Target, a Knr4/Smi1-like domain-containing protein from Pseudomonadota: MFIPNGKADLQSIINFEHEFHFQIPDDYRKFLQDSNGGACKNSQIKSQELGDLLIDYLFGLDGVDELNLRFWKNELKSEIPQDSLIIGSDSGGGFLLLCLEEGLEGIYYYDHSYLFESSSDTRNTYFIFSTFHELYLELKK

Starting binder, a 113-residue nanobody: EVQLVESGGGVVQPGGSLRLSCVASRISRGINAMAWYRQTPGNQRDWLATILSNGYAKYADSVKGRFTVSRDNAKNTVYLQMNSLRPEDTALYYCRDLVTGYWGQGTLVTVSS

Predicted complex (target, then binder):
Amino acid sequence: MFIPNGKADLQSIINFEHEFHFQIPDDYRKFLQDSNGGACKNSQIKSQELGDLLIDYLFGLDGVDELNLRFWKNELKSEIPQDSLIIGSDSGGGFLLLCLEEGLEGIYYYDHSYLFESSSDTRNTYFIFSTFHELYLELKK
Amino acid sequence: EVQLVESGGGVVQPGGSLRLSCVASRISRGINAMAWYRQTPGNQRDWLATILSNGYAKYADSVKGRFTVSRDNAKNTVYLQMNSLRPEDTALYYCRDLVTGYWGQGTLVTVSS
């Protein structure tokens, strides 16, 4: 079950896109307009490499603190591709990443539970879905 | 700063093979995603393949089945194995760190009889 935060108005979305030079895909823009993020109750995503992922929350605009898309974009800007956005979190400290960078388009799980000084330490990023719509359908089940 | 050095380019006959290497001075903290591109004179760089730290790889249709990307995380090195090379594969080949956006200097591959 998914419990929406509210609705983002179009101007707030446009302002966000201009601030970060990031063009939100149509399916995700509609989600922000309709729900503006929300809580995911008993929402599991199956992954070949990670098993079941229990997603807690999808972030939105105009939320406070760690529920805000802007907060995470700023906080993790040096760790994620420029044409990408941290859009949600799991119960174990990982993140959902929406990436539009050529060659990485899709939804990924980013395991932020370890702080790494070097990429030789562990595997940390896993492809899950091609689009936000696919993710959203799984979360609503 | 990430510094990337490509090597392994050269001259090869059609149907031949080459293996390119990309050595990174350090890898960015966070998502570890490396990609290969190529460029011919007067054209934009074309994406060829991407590889994540866990070995997940994606390929452009133009090279799928002929090129294989791989990595050795202990050596901070990404490889591009190029098989069944064609004259149209002649280009300057670049690696790129997708988090920082940094490019290497490139290594030239020439496929000619």

The site spans the target's Glu79 to Pro81, a loop from Glu101 to Glu105, and strand residues including Leu97, Tyr108 and Thr125 to Phe127. The nanobody meets it with all three binding loops (CDRs) and part of its framework. Numbering is sequential along each chain, not an antibody scheme.

Every structure and outcome here is computed, not measured. Each mutant is made from, and compared with, the best design so far, called the reference.

Q: The binder's Arg29 in CDR1 rests on target Leu115 and Phe116, and its Val99 in CDR3 on Glu79, Ile80 and Pro81. Does R29T plus V99I help or hurt?

A: It is predicted to hurt badly. The mutant cannot be placed reliably on the target, so there are no contacts to explain the loss.

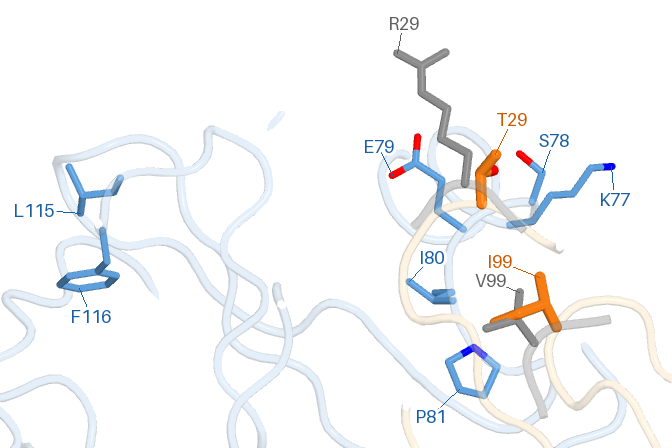
R29T and V99I near target Glu79, Pro81, Leu115 and Phe116, with old side chains gray, new ones orange and target residues blue. Dashes in these pictures mark polar contacts in a single prediction; a bond that most other predictions lack is treated as absent in the text.

Q: Also in CDR1, Ile31 touches target Ile80, Leu97, Tyr110 and Thr125, and shares a backbone hydrogen bond with Glu79. Could you tell me whether R29K plus I31F improves affinity?

A: Yes, predicted affinity improves, and this becomes the reference. Lys29 only grazes target Glu79. Phe31 keeps the backbone bond and adds target Pro81, Cys99, Leu104 and Tyr108. The ring plausibly fills this hydrophobic pocket better, though neither mutation is tested alone.

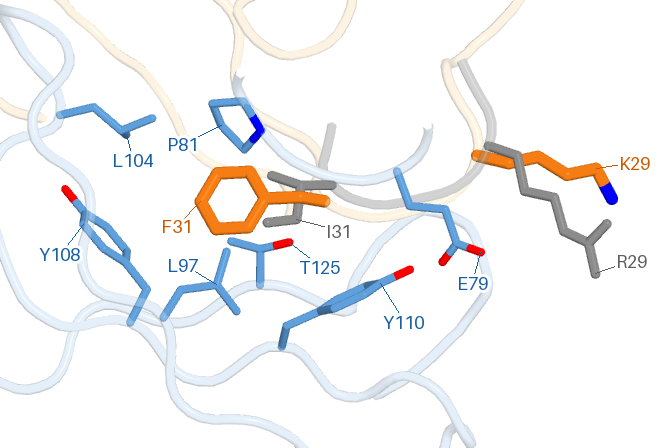
I31F and R29K with target Glu79, Pro81, Leu97, Leu104 and Tyr108.

Q: Lys58 in CDR2 forms a salt bridge with target Glu105 and hydrogen-bonds to its backbone. How does K58Y affect recognition?

A: Predicted recognition suffers greatly, and no trustworthy pose emerges. Tyrosine lacks the positive charge and flexible reach that probably suit this acidic spot.

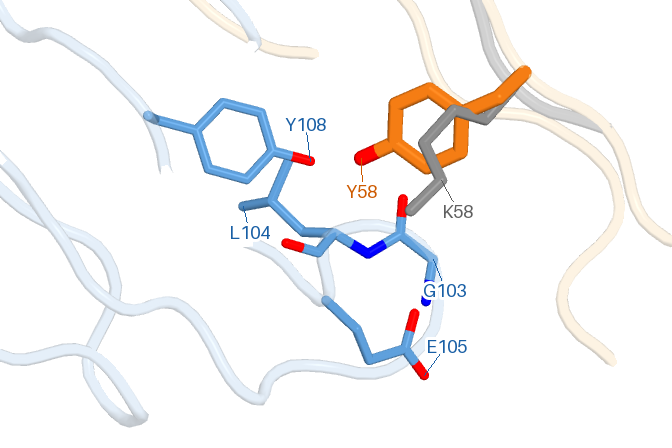
K58Y laid onto the reference pose, beside target Gly103, Leu104 and Glu105.

Q: Back at Val99, which lies against target Glu79 to Pro81, where does V99I alone land relative to the reference?

A: Far below it, by prediction. Ile99 touches the same residues, so local contacts don't explain the drop. Elsewhere, binder Ser53 loses its bond to the target's Thr125 backbone, and Phe31 and Leu52 lose some packing, perhaps reflecting a shifted fit.

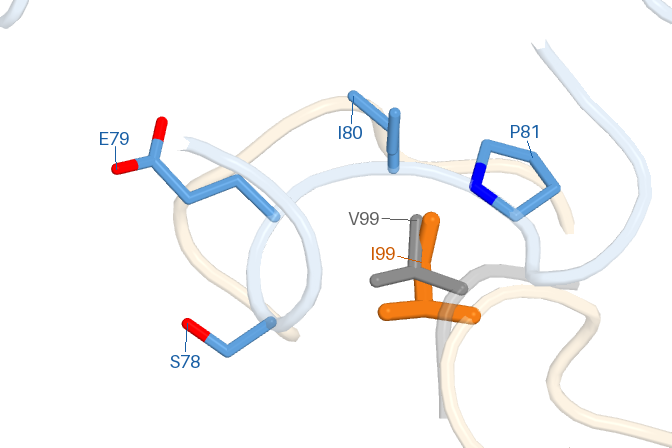
V99I beside target Glu79, Ile80 and Pro81.

Q: Thr50 in CDR2 hydrogen-bonds to the backbone of target Gly103. Is T50S likely to gain or lose affinity?

A: It is expected to lose affinity. Ser50 touches target Leu104 but gives up the Gly103 bond. Threonine's methyl group may help aim the hydroxyl that both residues carry.

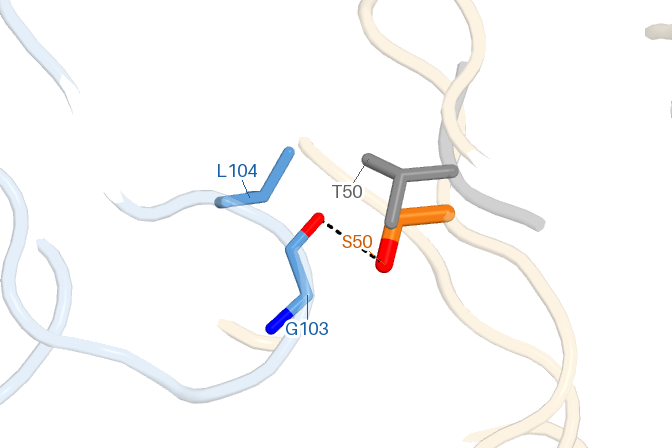
T50S beside target Gly103 and Leu104.

Q: Lys29 skims target Glu79, while Ser53 in CDR2 touches target Arg123 and bonds to the backbone of Asn124 and Thr125. Does K29R plus S53Q make the binder less effective?

A: Yes, it is modelled as less effective. Arg29 gains a salt bridge with target Asp121, but Gln53 trades serine's bonds for one to the target's Thr122 backbone. Glutamine may be too long here, although the two effects cannot be separated.

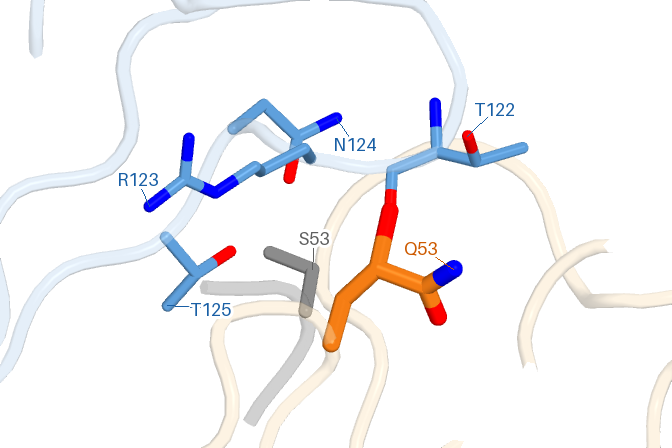
S53Q with target Thr122, Arg123, Asn124 and Thr125.

Q: Phe31 occupies the hydrophobic pocket, and Asn54 in CDR2 hydrogen-bonds to target Glu49 while touching Arg123 and Tyr126. Does F31E plus N54H help or hurt?

A: It hurts severely in the prediction, leaving no dependable pose. Burying a carboxylate among nonpolar residues is usually costly, but either mutation could be responsible.

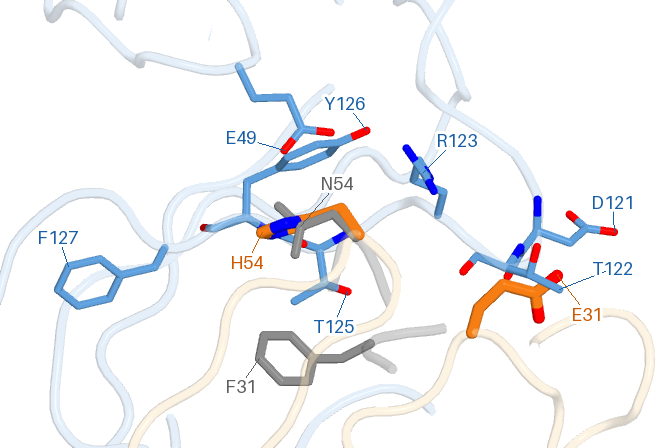
F31E and N54H laid onto the reference pose, with target Glu49, Arg123, Thr125 and Tyr126.

Q: Could you tell me whether N54H alone, replacing that same partner of target Glu49, improves affinity?

A: No, computed affinity drops sharply. His54 still bonds to Glu49 and adds a bond to the target's Thr125 backbone. However, binder Asn32 loses its bond to Thr125, and Leu52 leaves target Tyr126 and Phe127. The ring may crowd its neighbours.

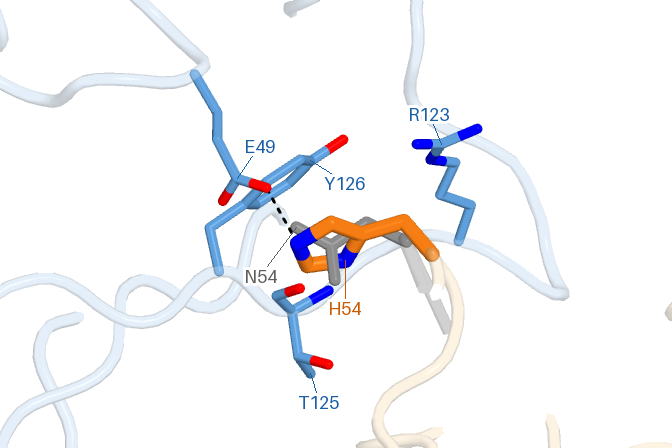
N54H among target Glu49, Arg123, Thr125 and Tyr126.

Q: Returning to Lys58 and its salt bridge with target Glu105, what does K58S do to recognition?

A: Modelled recognition suffers heavily, and the binder's placement is uncertain. With both a large and a small neutral replacement faring poorly, lysine's long, charged side chain seems to matter.

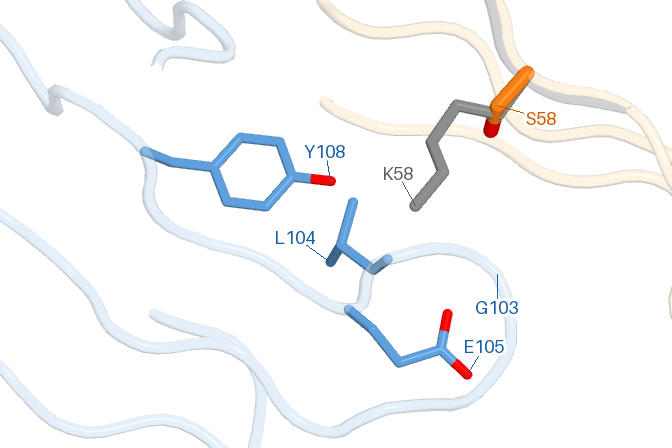
K58S laid onto the reference pose, near target Gly103, Glu105 and Tyr108.

Q: Leu98 in CDR3 leans on target Leu104. Where does L98Y land relative to the reference?

A: Above it in predicted binding, so it becomes the reference. Tyr98 keeps Leu104, reaches target Pro81 and Glu101, and hydrogen-bonds to the Glu102 backbone. The binder's framework Tyr37 also gains a bond to Glu102. A ring with a polar tip appears to suit this partly greasy, partly acidic loop.

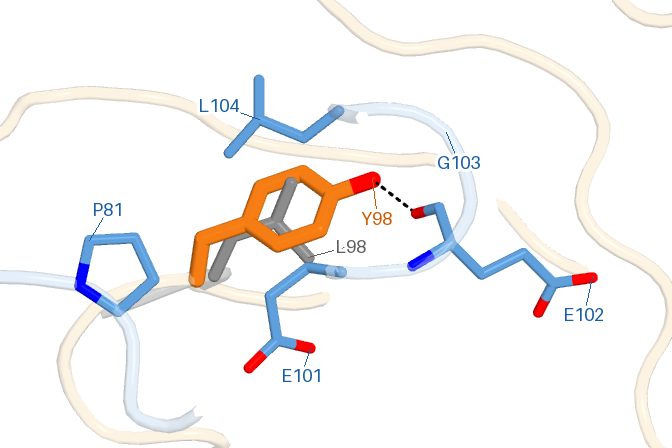
L98Y with target Pro81, Glu101, Glu102 and Leu104.

Q: Tyr98 now lies along that loop, and Tyr56 in CDR2 sits against target Phe127. Is Y56N plus Y98S likely to gain or lose affinity?

A: A large loss is predicted. Both smaller residues make only glancing contact, and binder Tyr37 loses its bond to target Glu102. Missing aromatic surface is the likely cause, with each position's share unknown.

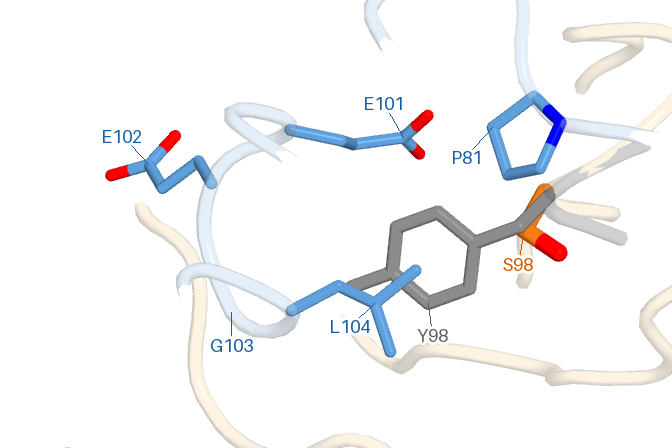
Y98S with target Pro81, Glu101, Glu102 and Leu104.

Q: Leu52 in CDR2 nestles among target Tyr108, Tyr126 and Phe127. Does L52N make the binder less effective?

A: Yes, predicted binding is weaker. Asn52 merely brushes target Leu104, Tyr108 and Thr125, and binder Asn32 loses its backbone bonds to Asn124 and Thr125. A polar amide is probably a poor match for this aromatic patch.

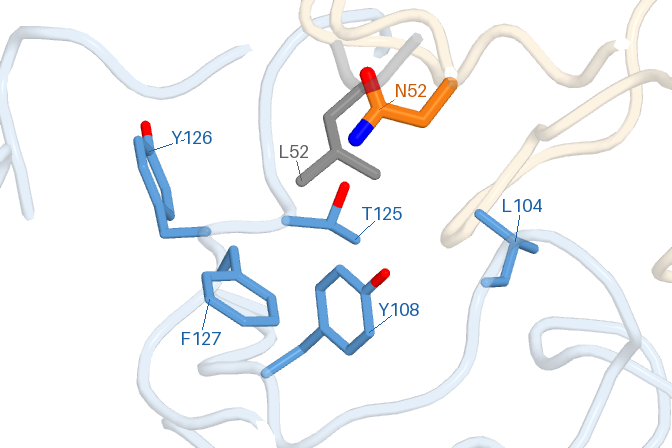
L52N near target Tyr108, Tyr126 and Phe127.

Q: Gly30 in CDR1 bonds through its backbone to target Asn124. Does G30R help or hurt?

A: Neither, by prediction, so the reference keeps glycine. Arg30 retains that bond and touches target Glu79, while binder Asn32 loses its bond to Asn124. The position seems to contribute mainly through its backbone.

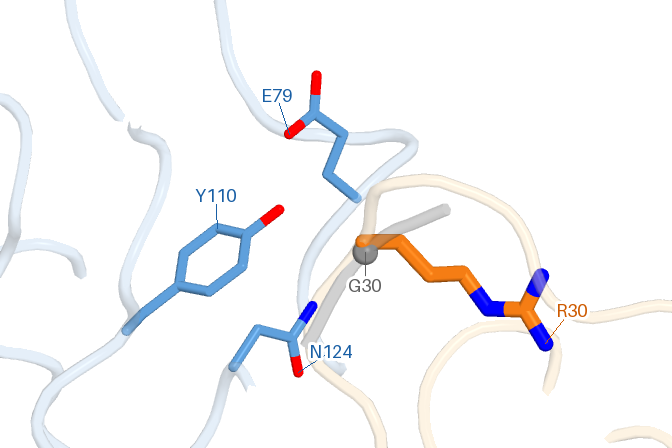
G30R with target Glu79, Tyr110 and Asn124.

Q: Asn54 still contacts target Glu49, Arg123 and Tyr126. Could you tell me whether N54S improves affinity?

A: Yes, computed affinity improves, making this the reference. Ser54 keeps the Glu49 bond and Tyr126 contact, and adds hydrogen bonds to the target's Thr125 backbone, including a backbone-to-backbone pairing. Unlike bulky histidine, serine may let CDR2 settle closer to the strand.

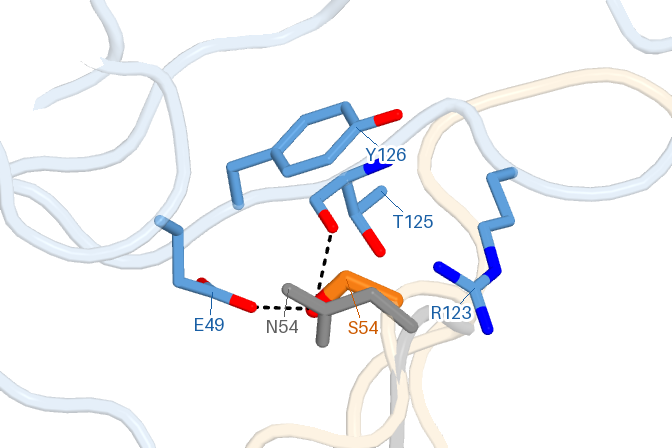
N54S among target Glu49, Arg123, Thr125 and Tyr126.

Q: Ala33 in CDR1 touches target Leu104, and Tyr98 engages target Glu101, Glu102 and Leu104. How does A33S plus Y98K affect recognition?

A: Predicted recognition suffers greatly. Both positions keep their contacts, and Lys98 even adds a salt bridge with Glu101, so the local picture doesn't explain it. Hydrogen bonds lost by binder Asn32 and Tyr37 may contribute.

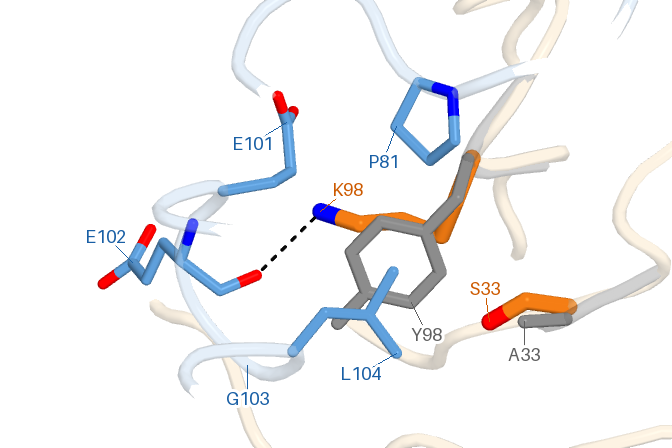
A33S and Y98K with target Glu101, Glu102 and Leu104.

Q: Leu52 contacts target Tyr108 and Thr125 to Phe127, while Val99 touches target Glu79 and Ile80. Where does L52I plus V99H land?

A: On par with the reference in modelled binding, and neither mutation is kept. Ile52 preserves leucine's contacts, while His99 preserves valine's and adds target Pro81. Since histidine fits in this pairing, size alone is unlikely to explain the V99I result.

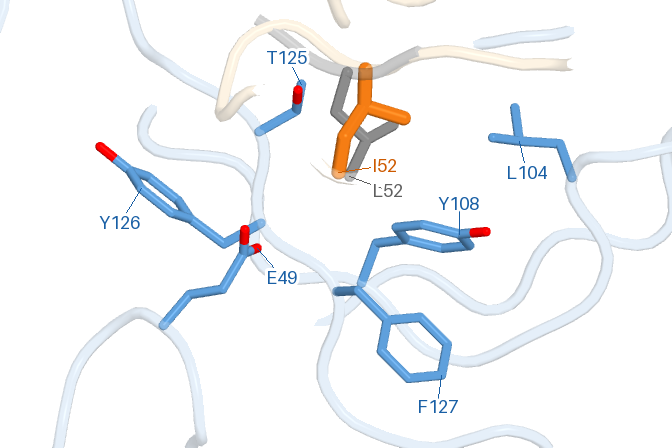
L52I beside target Tyr108, Thr125, Tyr126 and Phe127.

The best design carries R29K, I31F, N54S and L98Y, and is predicted to bind far better than the start, with a confidently modelled interface: EVQLVESGGGVVQPGGSLRLSCVASRISKGFNAMAWYRQTPGNQRDWLATILSSGYAKYADSVKGRFTVSRDNAKNTVYLQMNSLRPEDTALYYCRDYVTGYWGQGTLVTVSS

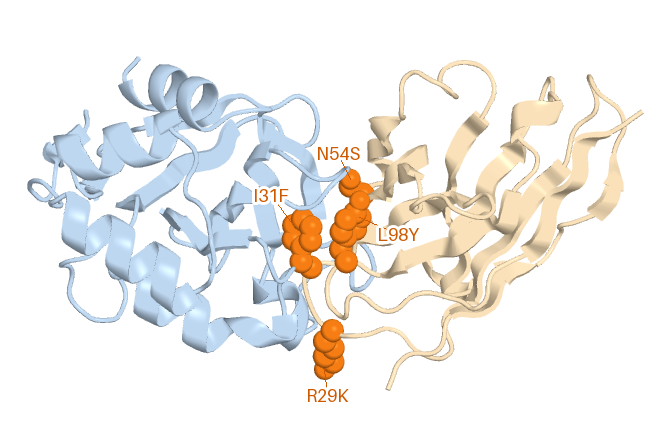
The final complex, with the target pale blue, the binder pale orange and side chains that differ from the start as orange spheres.

For this target, the predictions favor hydrophobic packing framed by hydrogen bonds to its backbone. On the binder, that means phenylalanine at 31 for the pocket (an inference, since it arrives with Lys29), tyrosine at 98 for the acidic loop, and an aliphatic side chain at 52 for the aromatic patch. They also favor short polar residues in CDR2, namely Thr50, Ser54 and probably Ser53, along with Lys58 facing target Glu105.

They disfavor serine at 50, asparagine at 52, histidine at 54, tyrosine or serine at 58, and isoleucine at 99. Paired mutations also suggest caution about replacing the rings at 31, 56 and 98 with polar or charged side chains, even when a new salt bridge is on offer.